Engineer: The target is a DUF234 domain-containing protein: MYKYKSAIEIENFDYVKQIVKRDFSLYSGRFLEKYFCEKLKLKKKYSQIGTYWERANQNEIDILAIDDLEKKIKIAEVKINPKKIDLEILKQKAKKIESKFKAYDIEYLGYSLENM

The starting minibinder is: DDDKDIVEIMAIMVRRLSKNSPESLPYKIIRGFFVNAVMLFPDAYLQFLRENPDKIELVKEILSQ

Co-folded model of the target and the binder:
């Protein structure tokens, strides 16, 4: 609980509540990422599955799944709340992938509690 | 207002729990999320119950497991 220590010491409990909300969302979202990645792996279709990170731009794509045989790619954003998924932002993040994989058919999608 | 997101998520969790078998992996995962949310956000939980009185008996079953 060291990340809450300073806020507790000055009795800023509203600030502590905000941190707890954010940590709950991060933890739950990362669990969902693992859940959906495992489901995709079980399909035995993809040559590559994982998180994609562009350090220079600080772009993170939650799930990138590549099917080199069929020339298909799934690019997915994972959120607990489906209303927080923004596929236009996801497409903007994926511009380098689009240019690198021009011959591939790319599907953009969101995974959430609704997909469980 | 910050609680609105949590109340929405609680509503989705309870709906998905009602559609999944208690023995299923999705049910176990979502129940864990719901129990944690209720413990961490009691005001949102009370507001969820106020907005969803028809779900109170189902929620009691979910929490009693």
């Amino acid at each position: 609980m060291y990340k809450y220590k300073s806020a507790i010491e000055i009795e800023n409990f509203d600030y502590v509540k905000q941190i707890v909300k954010r940590d709950f969302s991060l933890y739950s979202g990362r669990f969902l990422e693992k859940y959906f990645c495992e489901k995709l792996k079980l399909k035995k279709k993809y040559s590559q599955i994982g998180t994609y990170w562009e350090r220079a731009n600080q772009n993170e794509i939650d799930i990138l799944a590549i099917d080199d045989l069929e020339k298909k790619i799934k690019i997915a954003e994972v959120k607990i709340n489906p209303k927080k998924i923004d596929l236009e932002i996801l497409k903007q993040k994926a511009k380098k992938i689009e240019s690198k994989f021009k011959a591939y058919d790319i599907e953009y999608l969101g995974y959430s509690l609704e997909n469980m | 207002d910050d609680d609105k997101d949590i109340v929405e998520i609680m509503a989705i969790m309870v709906r998905r729990l009602s559609k999944n078998s208690p023995e299923s992996l999705p049910y176990k995962i979502i129940r864990g999320f719901f129990v944690n949310a209720v413990m961490l956000f009691p005001d949102a939980y009370l507001q969820f119950l106020r907005e969803n009185p028809d779900k109170i008996e189902l929620v009691k079953e979910i929490l009693s497991q």

Analyst: All structures and effects here are computed predictions, not measurements, and may not reflect real binding.

Engineer: Can you tell me whether I12R improves or worsens binding to the target?

Analyst: It greatly worsens predicted binding. Ile12, in the binder's first helix, rests against target Pro82, Leu113 and Glu114. With arginine, no reliable binding arrangement emerges, probably because a long, charged side chain suits this largely nonpolar spot poorly.

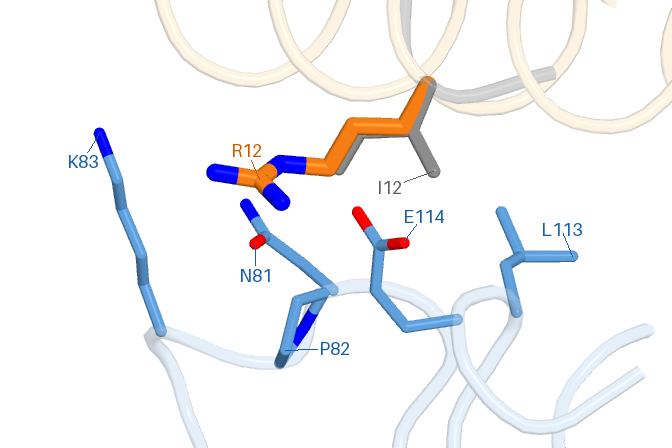
I12R overlaid on the earlier pose near target Pro82, Leu113 and Glu114, with the old side chain gray, the new one orange and target residues blue. Dashes in these pictures mark polar contacts in a single prediction; the discussion ignores those that don't recur across predictions.

Engineer: Tell me if F41Y compromises binding.

Analyst: Yes, predicted binding is compromised. Binder Phe41 sits in a loop against target Val20, Lys21 and Phe24. Tyrosine's added hydroxyl may be awkward to bury there, though the variant's placement is too uncertain to say.

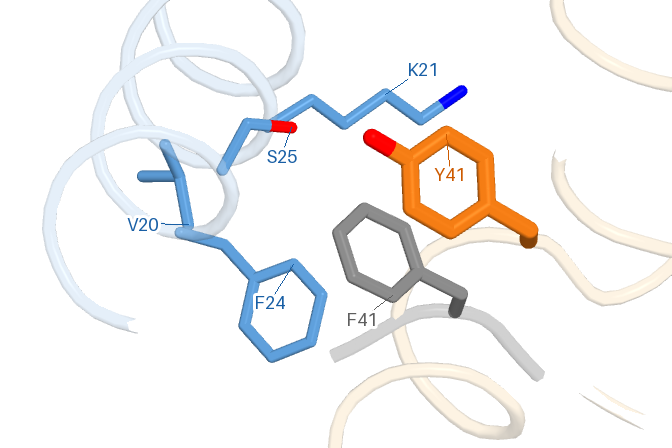
F41Y beside target Val20, Lys21 and Phe24.

Engineer: Does the I12F variant hold on to the target more tightly?

Analyst: Seemingly not; its modelled grip loosens sharply, and it has no settled position. Phenylalanine keeps the hydrophobic character of binder Ile12, so size and shape probably matter too beside target Pro82 and Leu113.

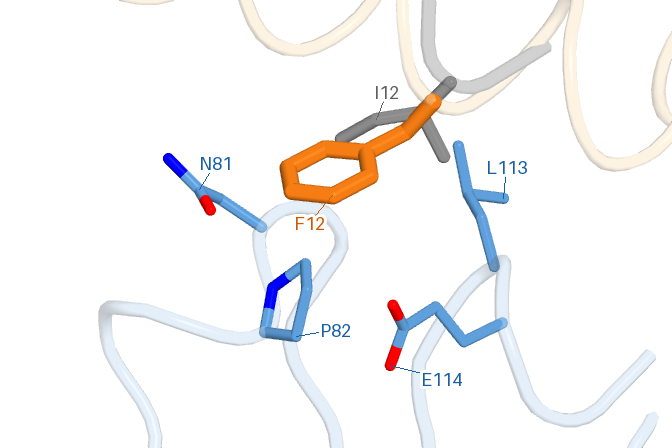
I12F beside target Pro82, Leu113 and Glu114.

Engineer: Does R16K/F33I improve or worsen binding?

Analyst: It improves predicted binding and replaces the start as the working design. In the first helix, Lys16 keeps arginine's hydrogen bond to the backbone of target Met116, packs against that residue, and adds a bond to the backbone of Glu114. In the second, Ile33 keeps target Ser28 and gains Phe24, giving up Phe31, Leu32, Ile80 and Leu113.

Binder Ile6 and Ile9 also reach target Phe24, while binder Asn20 loses its bond to target Met116 and binder Ile29 leaves target Phe31. The helices may be settling differently, but neither edit can take the credit alone.

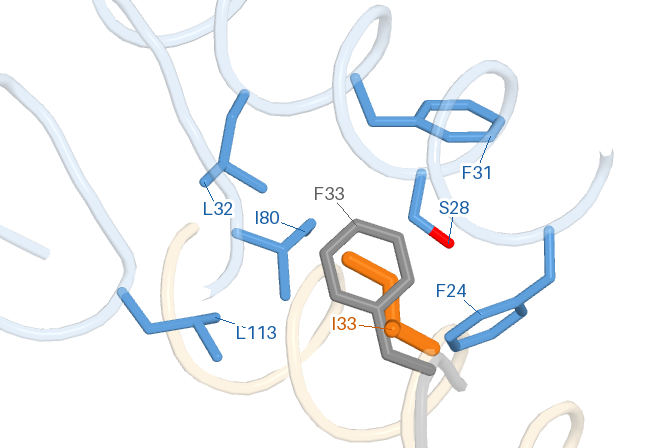
F33I among target Phe24, Ser28, Phe31, Leu32, Ile80 and Leu113.

Engineer: Tell me if I29F/F41E compromises binding.

Analyst: Yes, severely, in the prediction. Ile29, in the binder's second helix, contacts target Tyr35 and Met116, where a ring may crowd. Glu41 would put a charge beside target Val20 and Phe24 in place of aromatic packing. No dependable complex emerges, and either edit could be responsible.

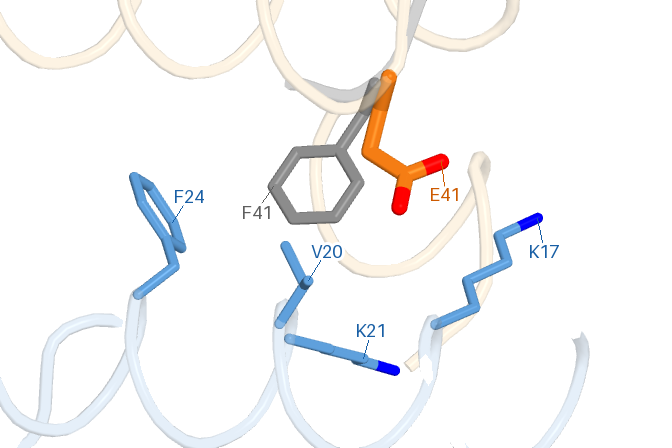
F41E overlaid on the earlier pose near target Val20, Lys21 and Phe24.

Engineer: Does the I12N/L25M design hold on more tightly?

Analyst: Seemingly not; its predicted grip loosens. Polar Asn12 only grazes target Leu113, while Met25, in the second helix, retains leucine's contact with target Tyr35. Binder Lys16 and Ile30 pick up target Leu113, but binder Asp5 loses its salt bridge to target Lys84, and binder Ile6 and Ile9 leave target Phe24. Lost packing at position 12 is a plausible cause, though it isn't isolated.

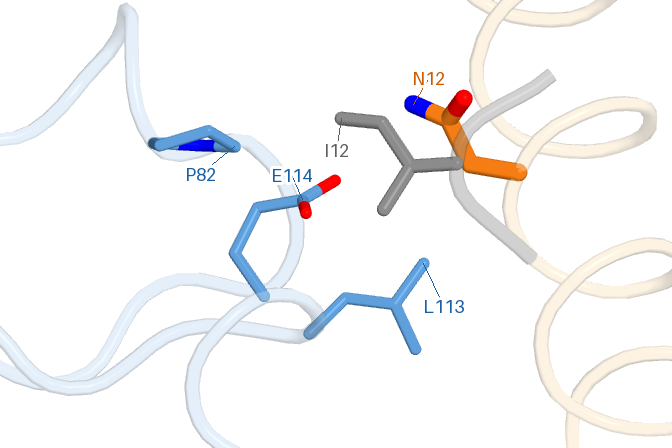
I12N beside target Pro82, Leu113 and Glu114.

Engineer: Can you tell me whether D3I/P26W improves or worsens binding?

Analyst: It is expected to worsen it greatly, leaving the binder's placement unclear. Asp3, in the first helix, forms a salt bridge with target Lys17 that isoleucine cannot make. Pro26, in the second, lies against target Tyr35, where tryptophan may be too bulky.

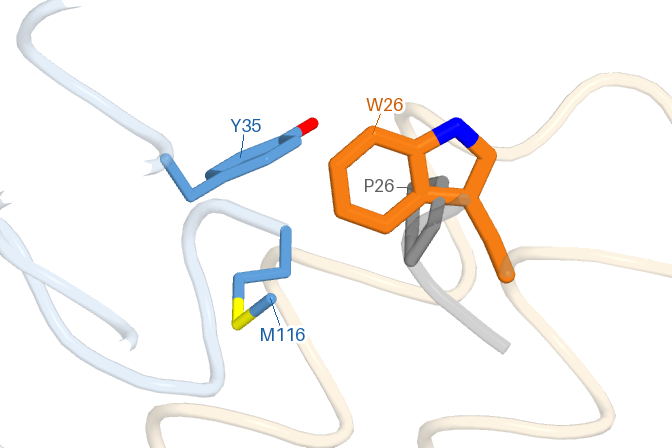
P26W overlaid on the earlier pose near target Tyr35 and Met116.

Engineer: Tell me if I30T compromises binding.

Analyst: Yes, computed binding suffers badly. Ile30, in the binder's second helix, touches target Met116. Threonine is also branched, but smaller and polar, so it probably covers the methionine less well. Its own contacts can't be established.

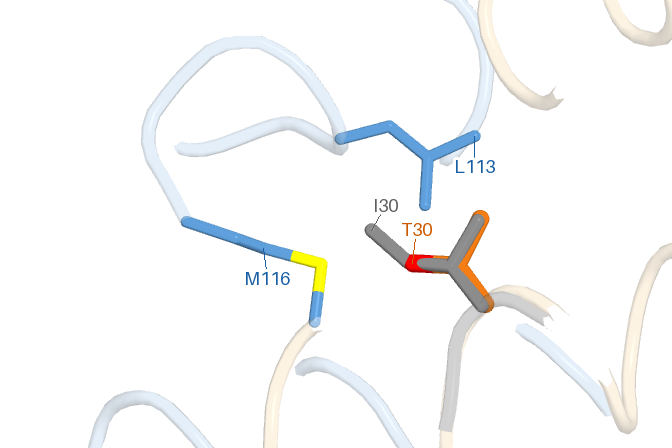
I30T beside target Leu113 and Met116.

Engineer: Does the K16N variant hold on more tightly?

Analyst: Seemingly not; its modelled grip is far looser, with no clear docking position. Binder Lys16 donates hydrogen bonds to the target backbone at Glu114 and Met116. Asparagine is also a donor, but is probably too short to reach.

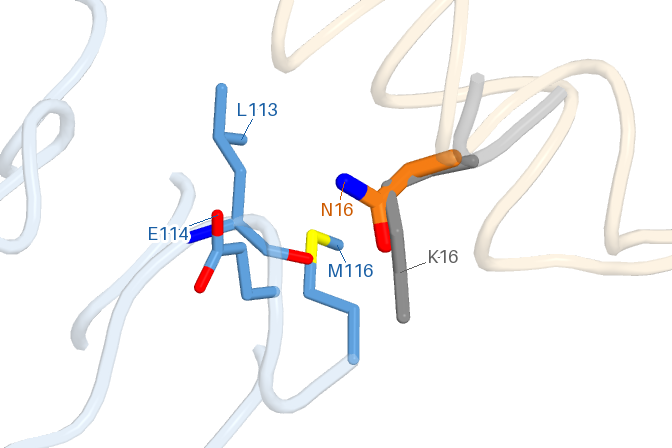
K16N beside target Leu113, Glu114 and Met116.

Engineer: Does P26W/I33Q improve or worsen binding?

Analyst: It worsens predicted binding by a wide margin. Tryptophan again replaces the compact proline beside target Tyr35, and glutamine brings a polar amide where binder Ile33 meets target Phe24 and Ser28. The new geometry is uncertain. Both Trp26 designs fare badly, but each carries another edit that could explain it.

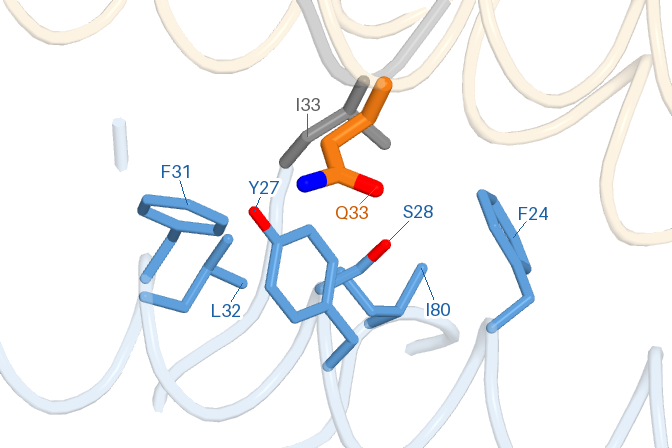
I33Q overlaid on the earlier pose near target Phe24, Ser28 and Phe31.

Engineer: Tell me if I9M/A37G compromises binding.

Analyst: Yes, expected binding drops steeply, and the binder can't be placed reliably. Ile9, in its first helix, contacts target Phe24, Ile80 and Asn81, and Ala37, in its second, also meets Phe24. Flexible methionine may fit less snugly, while glycine removes a contacting methyl group and tends to destabilize helices.

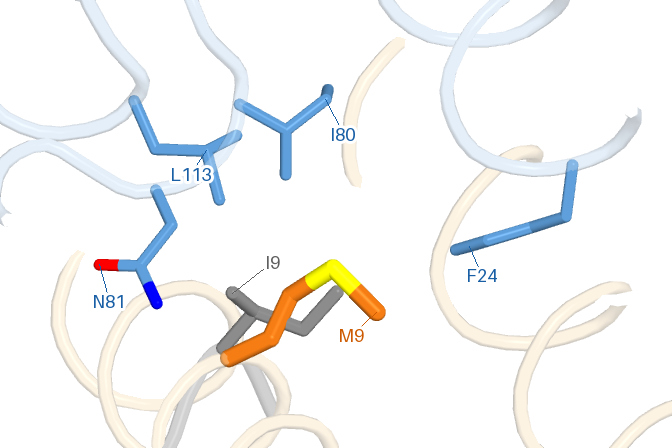
I9M overlaid on the earlier pose near target Phe24, Ile80 and Asn81.

Engineer: Does the D5E/P26K design hold on more tightly?

Analyst: Seemingly not; its predicted grip loosens. Glu5, in the first helix, keeps aspartate's salt bridges to target Lys21 and Lys84, adding packing against Lys21 and a hydrogen bond to Asn81. Binder Lys26 keeps target Tyr35 and reaches Met116. However, binder Ile9, Lys16 and Leu25 lose their packing with target Phe24, Met116 and Tyr35, respectively, which may outweigh the gains.

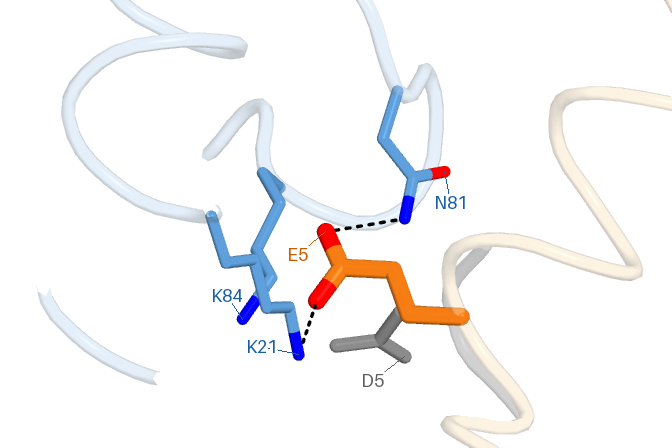
D5E beside target Lys21, Asn81 and Lys84.

Engineer: Can you tell me whether D5E/P26E improves or worsens binding?

Analyst: It improves predicted binding, and both edits join R16K/F33I in the working design. Binder Glu5 makes the contacts just described, and Ile9 again leaves target Phe24. Where proline only touches target Tyr35, Glu26 also hydrogen-bonds to it, lies against target Met116 and forms a salt bridge with target Lys39.

This design and the previous one differ only at position 26, so glutamate is favored over lysine there, probably because target Lys39 attracts one and repels the other. The effect of D5E alone remains unknown.

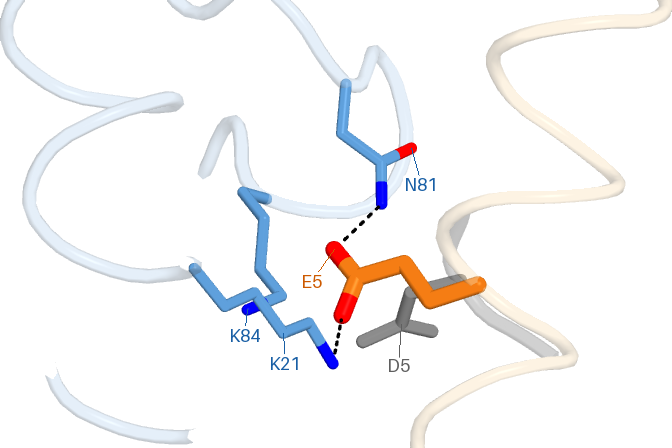
D5E with target Lys21, Asn81 and Lys84.

Engineer: Tell me if K16R/I30F compromises binding.

Analyst: Yes, modelled binding is heavily compromised, with no trustworthy arrangement. Arginine may disturb the bonds from binder Lys16 to the target backbone at Glu114 and Met116, and phenylalanine may overfill the space where binder Ile30 meets Met116. The starting design accommodates Arg16, which casts suspicion on Phe30 without settling the matter.

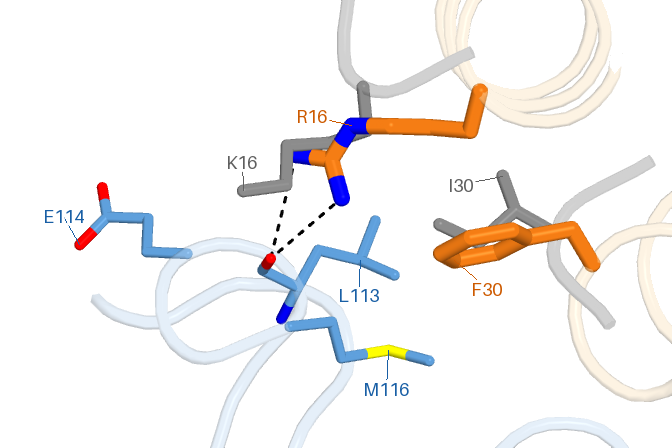
K16R/I30F beside target Leu113, Glu114 and Met116.

Engineer: Does the I6P/I29M variant hold on more tightly?

Analyst: Seemingly not; its computed grip is much weaker and its position unresolved. Binder Ile6 lies against target Lys21 and Phe24, and proline could distort the first helix there. Methionine may also reproduce poorly the fit of branched Ile29 against target Tyr35 and Met116.

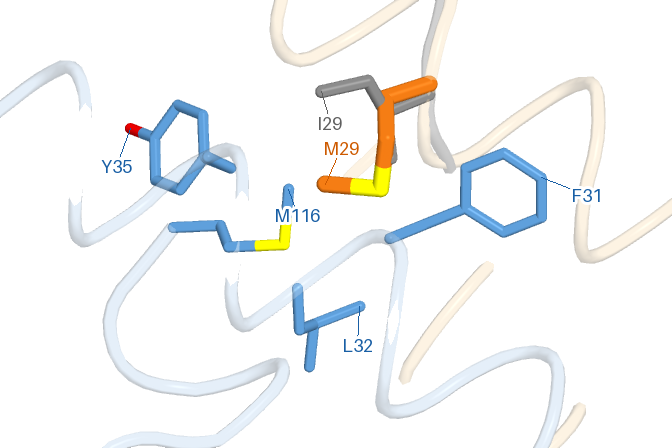
I29M overlaid on the earlier pose near target Phe31, Tyr35 and Met116.

Engineer: Does L46E improve or worsen binding?

Analyst: It improves predicted binding and enters the working design. Neither leucine nor glutamate at this position in the binder's third helix touches the target consistently, so the contacts don't explain the gain.

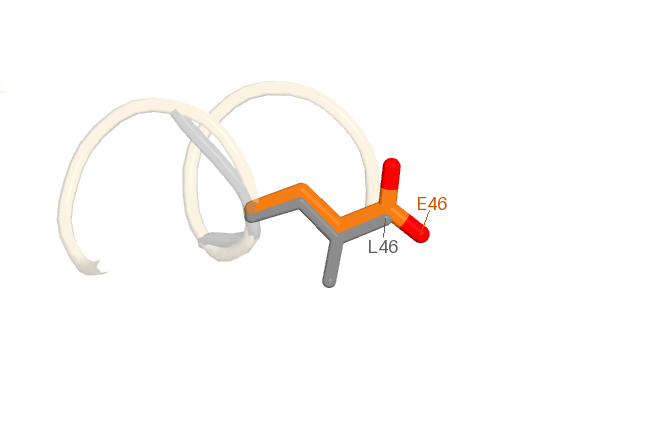
L46E, with no target residue close enough to be drawn.

Engineer: Which design is best overall?

Analyst: The one carrying D5E/R16K/P26E/F33I/L46E, which has a confidently modelled interface and is predicted to bind far better than the start: DDDKEIVEIMAIMVRKLSKNSPESLEYKIIRGIFVNAVMLFPDAYEQFLRENPDKIELVKEILSQ

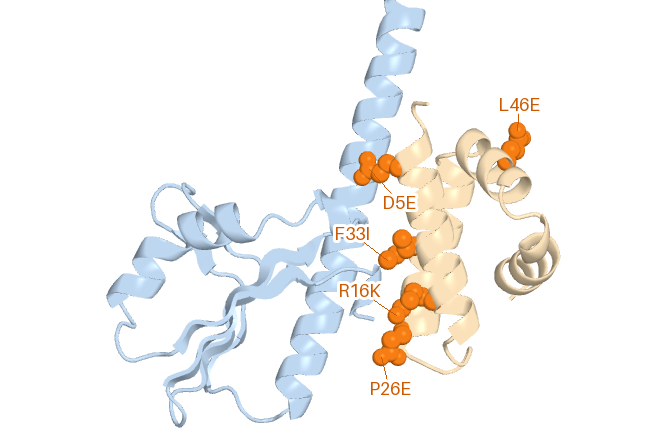
The whole final complex, with the target pale blue, the binder pale orange and side chains that differ from the start as orange spheres.

Engineer: What does this target want from a binder?

Analyst: The predictions favor two helices presenting closely fitted hydrophobic side chains. Binder Ile6, Ile33, Ala37, Leu40 and the loop's Phe41 gather around target Phe24. Binder Ile9, Ile12 and Met13 cover target Ile80, Pro82 and Leu113, while binder Leu25, Ile29 and Ile30 cover target Tyr35 and Met116.

Around that core, they favor complementary charges: binder Glu5 for target Lys21 and Lys84, Glu8 for target Lys83, Glu26 for target Lys39, and Arg15 for target Glu114. Position 16 suits a long donor such as lysine that reaches the target backbone, and glutamate is preferred to leucine at 46, outside the interface.

The clearest things to avoid in the binder are arginine or phenylalanine at 12, asparagine at 16, lysine at 26, threonine at 30 and tyrosine at 41. Paired edits also argue, less firmly, against large rings at 26, 29 and 30, polar replacements at 12, 33 and 41, and helix-disrupting residues at 6 and 37.